# Designing a minibinder for Cyanovirin-N

The target is Cyanovirin-N from Roridomyces roridus.

Target sequence: MSFSQSSEDIRMEGPVLHARCRDEEGNWHHSSLNLNDFLGNNDGRLDPEGSNFFETCSGCGMNGSSIIAVLRQVDGSYDEVVMDLDQLIGNDNGRLVRA

Starting binder sequence: NDPEERQRRFEERLEELAAAVSPEDQERFKEVAEALLERSGKSSIFDFSPEEKAEAFAAFLEVMPGADVSDATERMAIMMLLNRFLQQQ

Here is the predicted structure of the unmutated complex.
Amino acid sequence: MSFSQSSEDIRMEGPVLHARCRDEEGNWHHSSLNLNDFLGNNDGRLDPEGSNFFETCSGCGMNGSSIIAVLRQVDGSYDEVVMDLDQLIGNDNGRLVRA
Amino acid sequence: NDPEERQRRFEERLEELAAAVSPEDQERFKEVAEALLERSGKSSIFDFSPEEKAEAFAAFLEVMPGADVSDATERMAIMMLLNRFLQQQ
Repeated sequence: MSFSQSSEDIRMEGPVLHARCRDEEGNWHHSSLNLNDFLGNNDGRLDPEGSNFFETCSGCGMNGSSIIAVLRQVDGSYDEVVMDLDQLIGNDNGRLVRA
Repeated sequence: NDPEERQRRFEERLEELAAAVSPEDQERFKEVAEALLERSGKSSIFDFSPEEKAEAFAAFLEVMPGADVSDATERMAIMMLLNRFLQQQ
């Protein structure tokens, strides 16, 4: 089951993803995962092979399981990007993890 | 400059815009967004083309002419606000 289907109250605090995640016994746990550790900014696109996206981000938030961010491009301009995190983030028995 | 300060300013701007939009204008913006979603067949306003976003911004500017839609962070605040209106019923 995807993290979006087993988690609620999904939000960002800075670069840190927060959610209440359901474990295998049906109990809910608050969990967080710092996306800055494994998401980068590659010319205004979120890069799951990079890090430190927040350093060049002028605003970010969540819509469901998708992160929306305004990132700096190589030419110095900013633009909006959206990435569905459901393929990247998982729920391991009540804990947010990188899948 | 400090990325955490940029995020705080973005969140403050979003709340400023939210406070400035009357309930009547909220409903109007929701109707515009719903029409665009129906015409485009998309499930999220964040998937809109640049042209679809421009139509949404034009509607927003009729009420909030001081909004700076040339600024990407301002555009995102508007989109987040419109999304908030769509989720309210």

All structures and binding effects described here are computed predictions, and none is an experimental measurement.

## P3V

Applied to the starting binder, P3V is predicted to be strongly detrimental to binding the target.

The binder's Pro3 sits at the beginning of helix 1, against Phe54 and Glu55 in a helix of the target. Valine touches the same residues, so the contacts do not explain the loss. One possible cause lies in the backbone. Proline fits well in the first turn of a helix, whereas valine branches at its beta carbon and is a relatively poor helix former. The starting design remains the parent, the best design so far and the one on which the next swap is made.

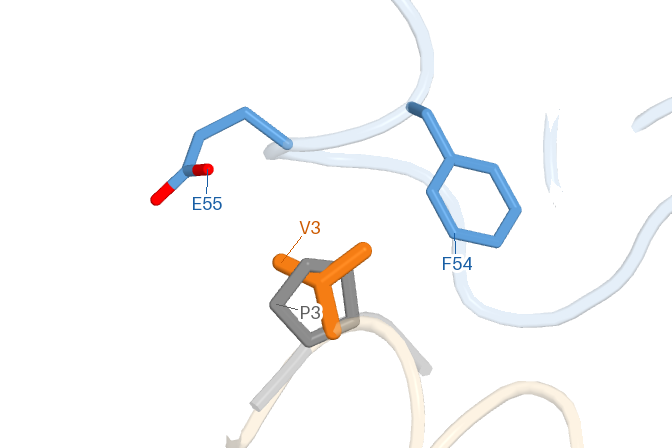
P3V beside the target's Phe54 and Glu55, with the old side chain in gray, the new one in orange and target residues in blue. Each close-up shows one of several predicted models, with close polar atoms joined by dashes; the description keeps to bonds found in a majority of the models.

## P3E

The P3E variant is predicted to engage the target about as strongly as the parent does.

Glutamate also lies against the target's Phe54 and Glu55, and its negative charge brings no evident penalty despite the acidic neighbor. Like proline, glutamate is common at the start of a helix, where its charge complements the helix dipole. Taken together, the two swaps suggest that suiting this turn of helix matters more than being hydrophobic. With no gain from the swap, the parent keeps Pro3.

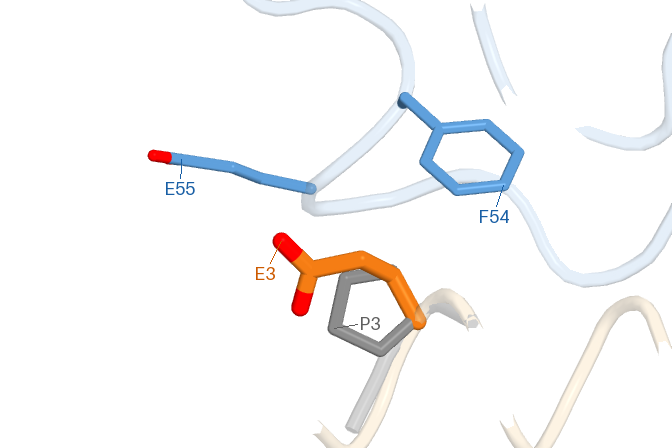
P3E with the target's Phe54 and Glu55.

## F46L

With F46L, the binder is predicted to underperform the parent.

Phe46 projects from a binder loop onto Asn63, Ile68 and Val82, which lie in strands of the target. Isoleucine and valine offer a nonpolar surface that suits an aromatic ring. Leucine reaches the same residues, but it is smaller and lacks the ring's broad, flat face, so it probably covers the patch less completely. The swap is dropped.

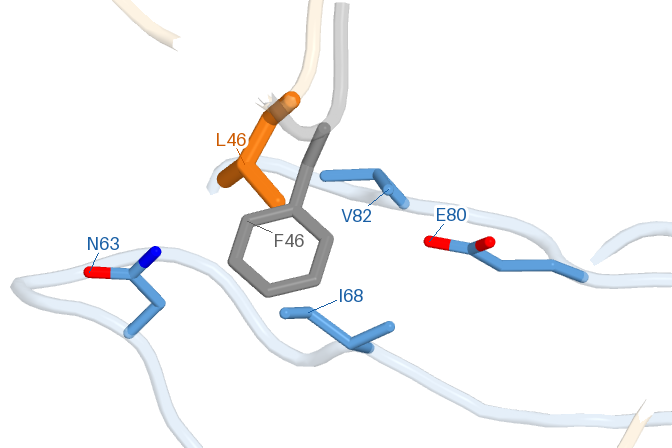
F46L among the target's Asn63, Ile68, Glu80 and Val82.

## F46E

Introducing F46E into the binder sharply decreases its predicted affinity for the target.

Glutamate forms a hydrogen bond to the target's Asn63 and still touches Val82, but the contact that phenylalanine made with Ile68 disappears. A carboxylate is costly to strip of water beside nonpolar side chains, and the target's Glu80 is nearby with the same charge. The new hydrogen bond apparently cannot repay these costs. The order at this position, phenylalanine ahead of leucine and glutamate last, is consistent with a need for a large hydrophobic group. Phe46 stays.

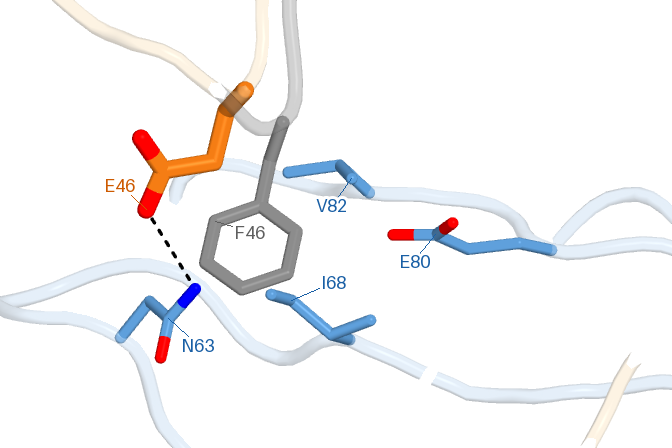
F46E and the target residues Asn63, Ile68, Glu80 and Val82.

## M79G

On this binder, M79G is predicted to be beneficial for binding the target.

Met79, in helix 4 of the binder, only grazes the target's Glu80. Glycine has no side chain and makes no lasting contact with the target, so no new interaction at this position accounts for the gain. Removing a bulky group beside a charged target residue may let helix 4 settle more comfortably. That is only an inference, and glycine usually destabilizes a helix, so it should not be taken as a general recipe. M79G is carried forward, and this variant becomes the parent.

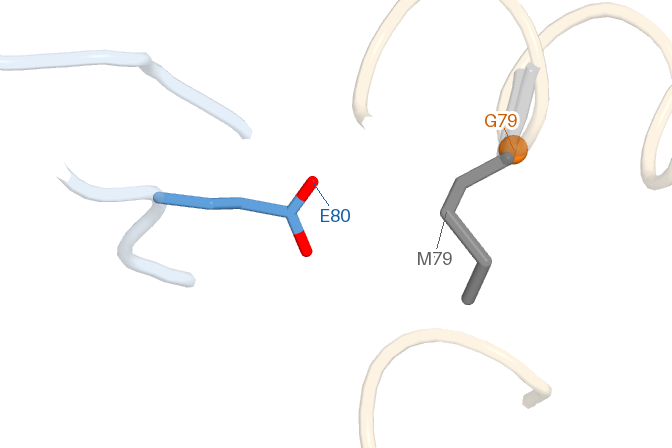
M79G next to the target's Glu80.

## M80F

The M80F variant is expected to bind the target about as well as the new parent.

The binder's Met80, also in helix 4, makes only glancing contact with the target's Gly61, Met62 and Ile68. Phenylalanine rests against them more fully. Elsewhere, the binder's Ala72 picks up a contact with the target's Val70, and the binder's Arg75 forms a salt bridge with the target's Asp79.

The interface looks richer, yet the prediction hardly moves. Accommodating a rigid ring may cost about as much as the added contacts return. Met80 is retained.

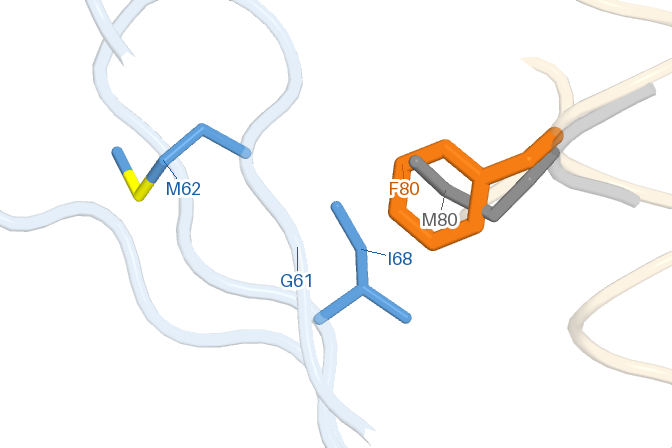
M80F facing the target's Gly61, Met62 and Ile68.

## Q87S

Carrying Q87S, the binder performs like the parent in the prediction.

Gln87 lies near the binder's C terminus, in helix 4, and just brushes the target's Asn63. Serine is still polar but shorter, and it has no persistent contact with the target. Losing so marginal an interaction seems to cost nothing, which suggests that the position contributes little. The parent keeps its glutamine.

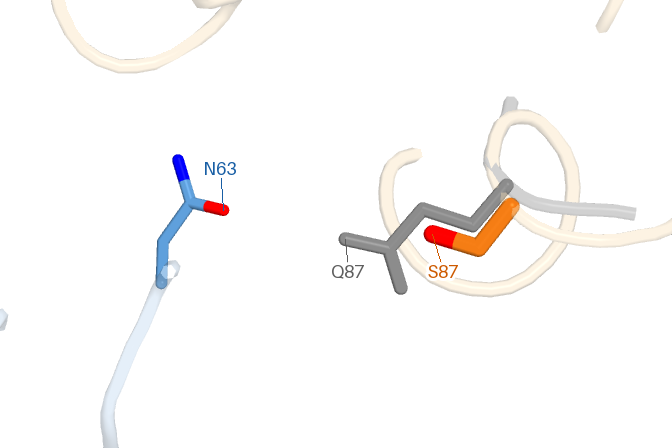
Q87S near the target's Asn63.

## F29L

Introducing F29L increases the binder's predicted affinity for the target.

Position 29 is in helix 2 of the binder, and neither phenylalanine nor leucine makes lasting contact with the target there. Interface contacts therefore offer no explanation, and the effect is presumably indirect. Leucine is a good helix former that preserves hydrophobic character in a smaller volume, so it might help the binder's helices fit together and present the binding surface. The swap is kept, and the parent now carries M79G + F29L.

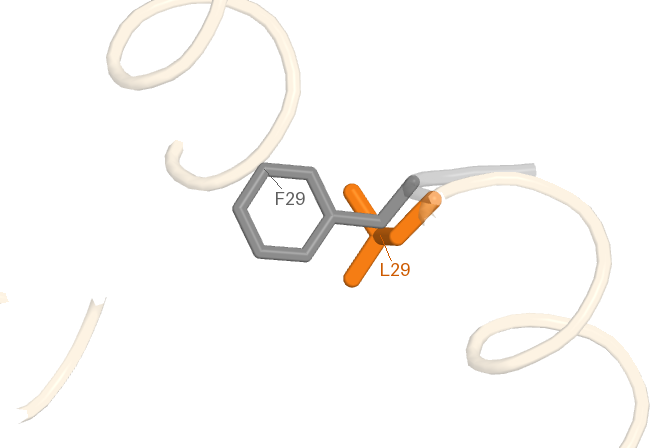
F29L in the binder, with no target residue close enough to be drawn.

## A72L

Applied to this parent, A72L is predicted to be highly detrimental to binding.

The binder's Ala72, in helix 4, sets its methyl group against Tyr78 in a target strand. Leucine keeps that contact and extends to the target's Val70 and Asp79. Touching more residues need not mean fitting better. A likely reading is that the space suits a small side chain, and that leucine crowds the strands or disturbs the seating of helix 4. It also brings nonpolar bulk up to the charged Asp79. Ala72 stays in place.

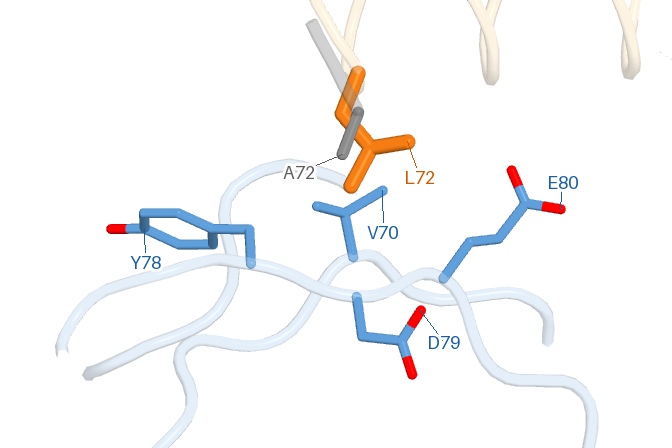
A72L with the target's Val70, Tyr78, Asp79 and Glu80.

## M80F revisited

Made on the parent that now includes F29L, the M80F variant is again predicted to engage the target about as strongly as its parent does.

In this background, the binder's Met80 already rests against the target's Gly61. Phenylalanine holds that contact and adds Met62 and Ile68. The binder's Ala72 once more reaches the target's Val70, but the binder's Phe46 loses touch with the target's Val82. Gains in one place may be offset by a loss in another. In both backgrounds the position accepts either hydrophobic side chain, and methionine is kept.

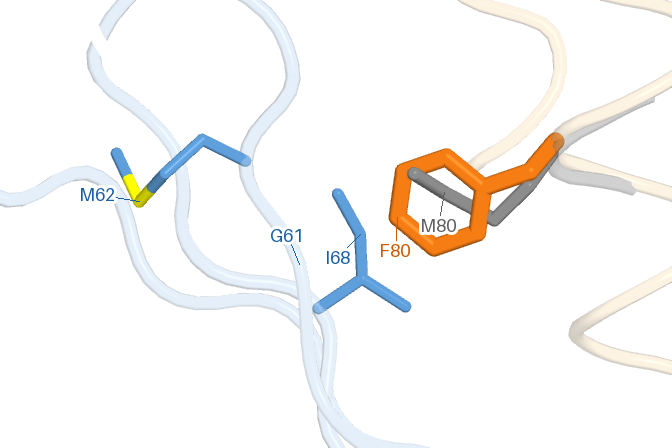
M80F alongside the target's Gly61, Met62 and Ile68.

## D25E

With D25E, the binder's predicted performance matches that of the parent.

Asp25 belongs to helix 2 of the binder and is away from the interface. Glutamate preserves the negative charge, lengthens the side chain by a methylene group and likewise forms no stable contact with the target. It is generally the better helix former of the two, but any such advantage does not show here. The swap is not adopted.

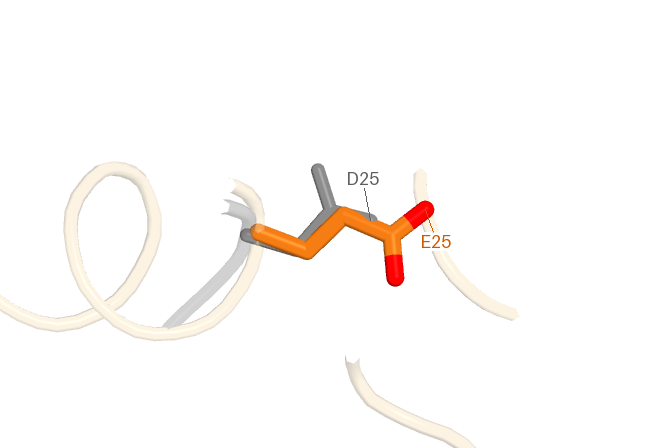
D25E, which has no target residue near enough to be shown.

## E27R

Introducing E27R leaves the binder's predicted affinity essentially unchanged.

This swap reverses a charge in helix 2 of the binder. The target has acidic residues at the binding site, including Glu55 and Glu80, so added positive charge might seem attractive. However, neither glutamate nor arginine at position 27 has a lasting target contact, and electrostatic attraction weakens quickly with distance in salty water. Glu27 remains in the parent.

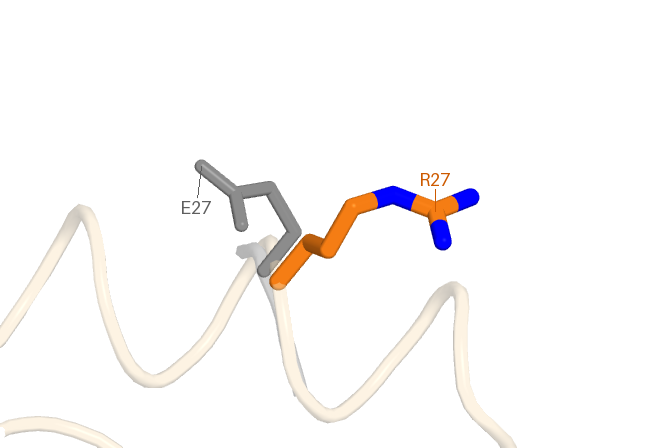
E27R on the binder, with no target residue within drawing range.

## F10Y

In this binder, F10Y is predicted to be neutral for binding the target.

Phe10, in helix 1 of the binder, lays its ring against Gly59 in a target strand. Because glycine has no side chain, a ring can approach the backbone closely there. Tyrosine preserves both the ring and the contact, and its hydroxyl finds no hydrogen bond partner on the target. The salt bridge between the binder's Arg75 and the target's Asp79 appears again, as it did in the first M80F variant, and again comes with no overall gain. Phe10 is retained.

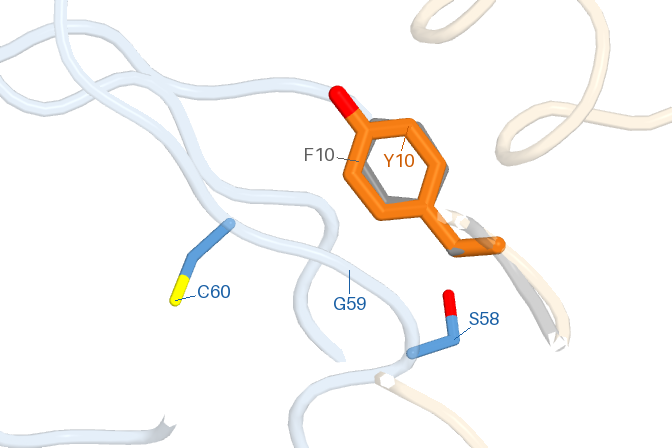
F10Y over the target's Ser58, Gly59 and Cys60.

## R6K

The R6K variant is modelled to engage the target about as strongly as the parent.

From helix 1, the binder's Arg6 hydrogen bonds to the backbone of the target's Glu55 and Cys57 and lies along Ser58. Its guanidinium group is well suited to bridging backbone carbonyls. Lysine keeps the Ser58 contact and gives up those backbone bonds, forming a hydrogen bond to the target's Tyr78 instead. The new bond may compensate, which would mean that a long, positively charged donor has more than one useful arrangement here. The parent keeps Arg6.

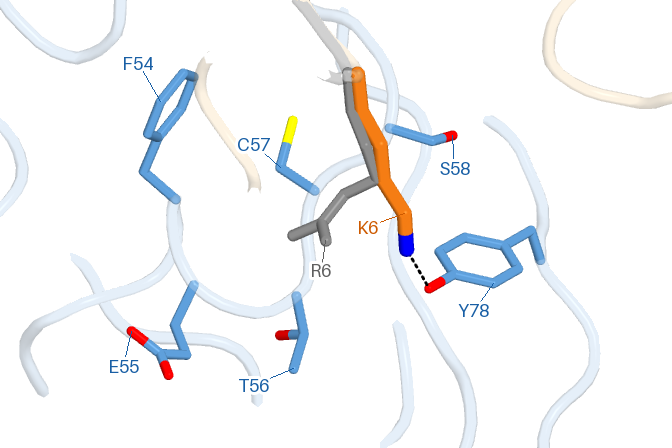
R6K with the target's Glu55, Cys57, Ser58 and Tyr78.

## Q7L

Bearing Q7L, the binder is expected to underperform the parent.

The binder's Gln7, in helix 1, lies against the target's Phe54 while its amide hydrogen bonds to the backbone of Cys60. Leucine retains the Phe54 contact and gains one with the target's Gly14, but its side chain cannot form hydrogen bonds. The loss probably reflects a polar backbone group left without its partner, which the extra nonpolar contact fails to offset. Gln7 stays.

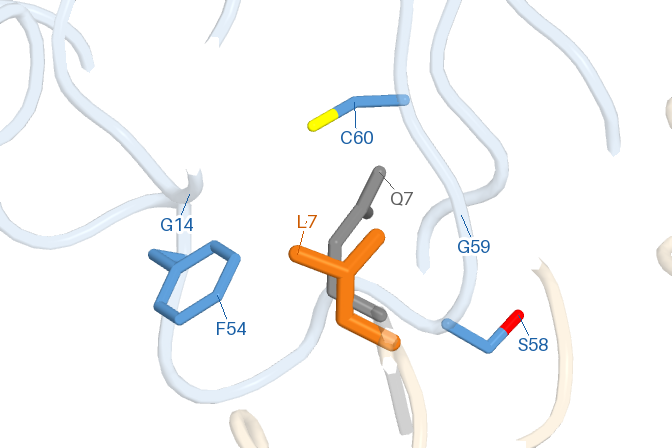
Q7L among the target's Gly14, Phe54, Gly59 and Cys60.

## F46L revisited

Introducing F46L into the M79G + F29L parent decreases predicted affinity, as it did in the starting design.

Leucine still touches the target's Asn63, Ile68 and Val82. This time the change spreads further: the binder's Ser44 loses its hydrogen bond to the target's Asn63, and the binder's Lys53, in helix 3, loses its salt bridge to the target's Glu80. Besides covering the nonpolar patch, the phenylalanine ring may help hold the loop and its surroundings in position. The swap is dropped.

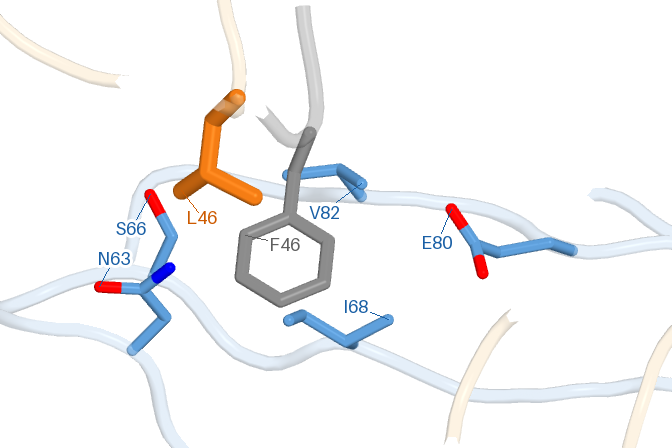
F46L surrounded by the target's Asn63, Ser66, Ile68, Glu80 and Val82.

## The resulting design

The best design overall is M79G + F29L. It is predicted to bind better than the starting design, and its interface is modelled with confidence.

Final binder sequence: NDPEERQRRFEERLEELAAAVSPEDQERLKEVAEALLERSGKSSIFDFSPEEKAEAFAAFLEVMPGADVSDATERMAIGMLLNRFLQQQ

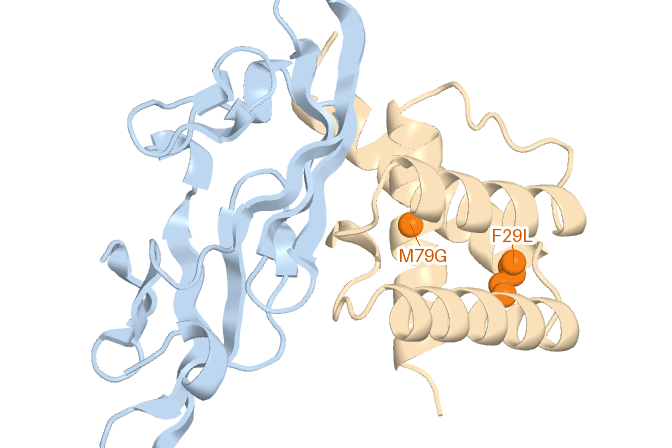
The whole final complex, with the target in pale blue, the binder in pale orange and the side chains that differ from the start as orange spheres.

## What this target wants from a binder

The predictions favor a binder that covers the target's strands with nonpolar side chains and supplies partners for the polar groups around them. In the binder's loop, they favor a large aromatic side chain at position 46, over the target's Asn63, Ile68 and Val82. In helix 1, they favor proline or glutamate at position 3, arginine or lysine at 6, a hydrogen-bonding glutamine at 7 for the backbone of the target's Cys60, and either aromatic ring tried at 10.

In helix 4, they favor a small residue at position 72 against the target's Tyr78, glycine over methionine at 79, and methionine or phenylalanine at 80. The binder's Met76 spreads across the target's Gly59, Cys60, Ile68, Ala69 and Val70. Further polar links run from the binder's Thr73 to Ser58, from its Ser44 and Asn83 to Asn63, and from its Lys53 to Glu80. These binder positions were never varied, so their importance is inferred from the modelled structure alone. Away from the interface, leucine is preferred to phenylalanine at position 29.

The predictions argue against valine at position 3, leucine at 7, a smaller or acidic side chain at 46, and added bulk at 72. They also give no reason to pursue extra contacts for their own sake, since both improvements come from smaller residues that make no lasting contact with the target.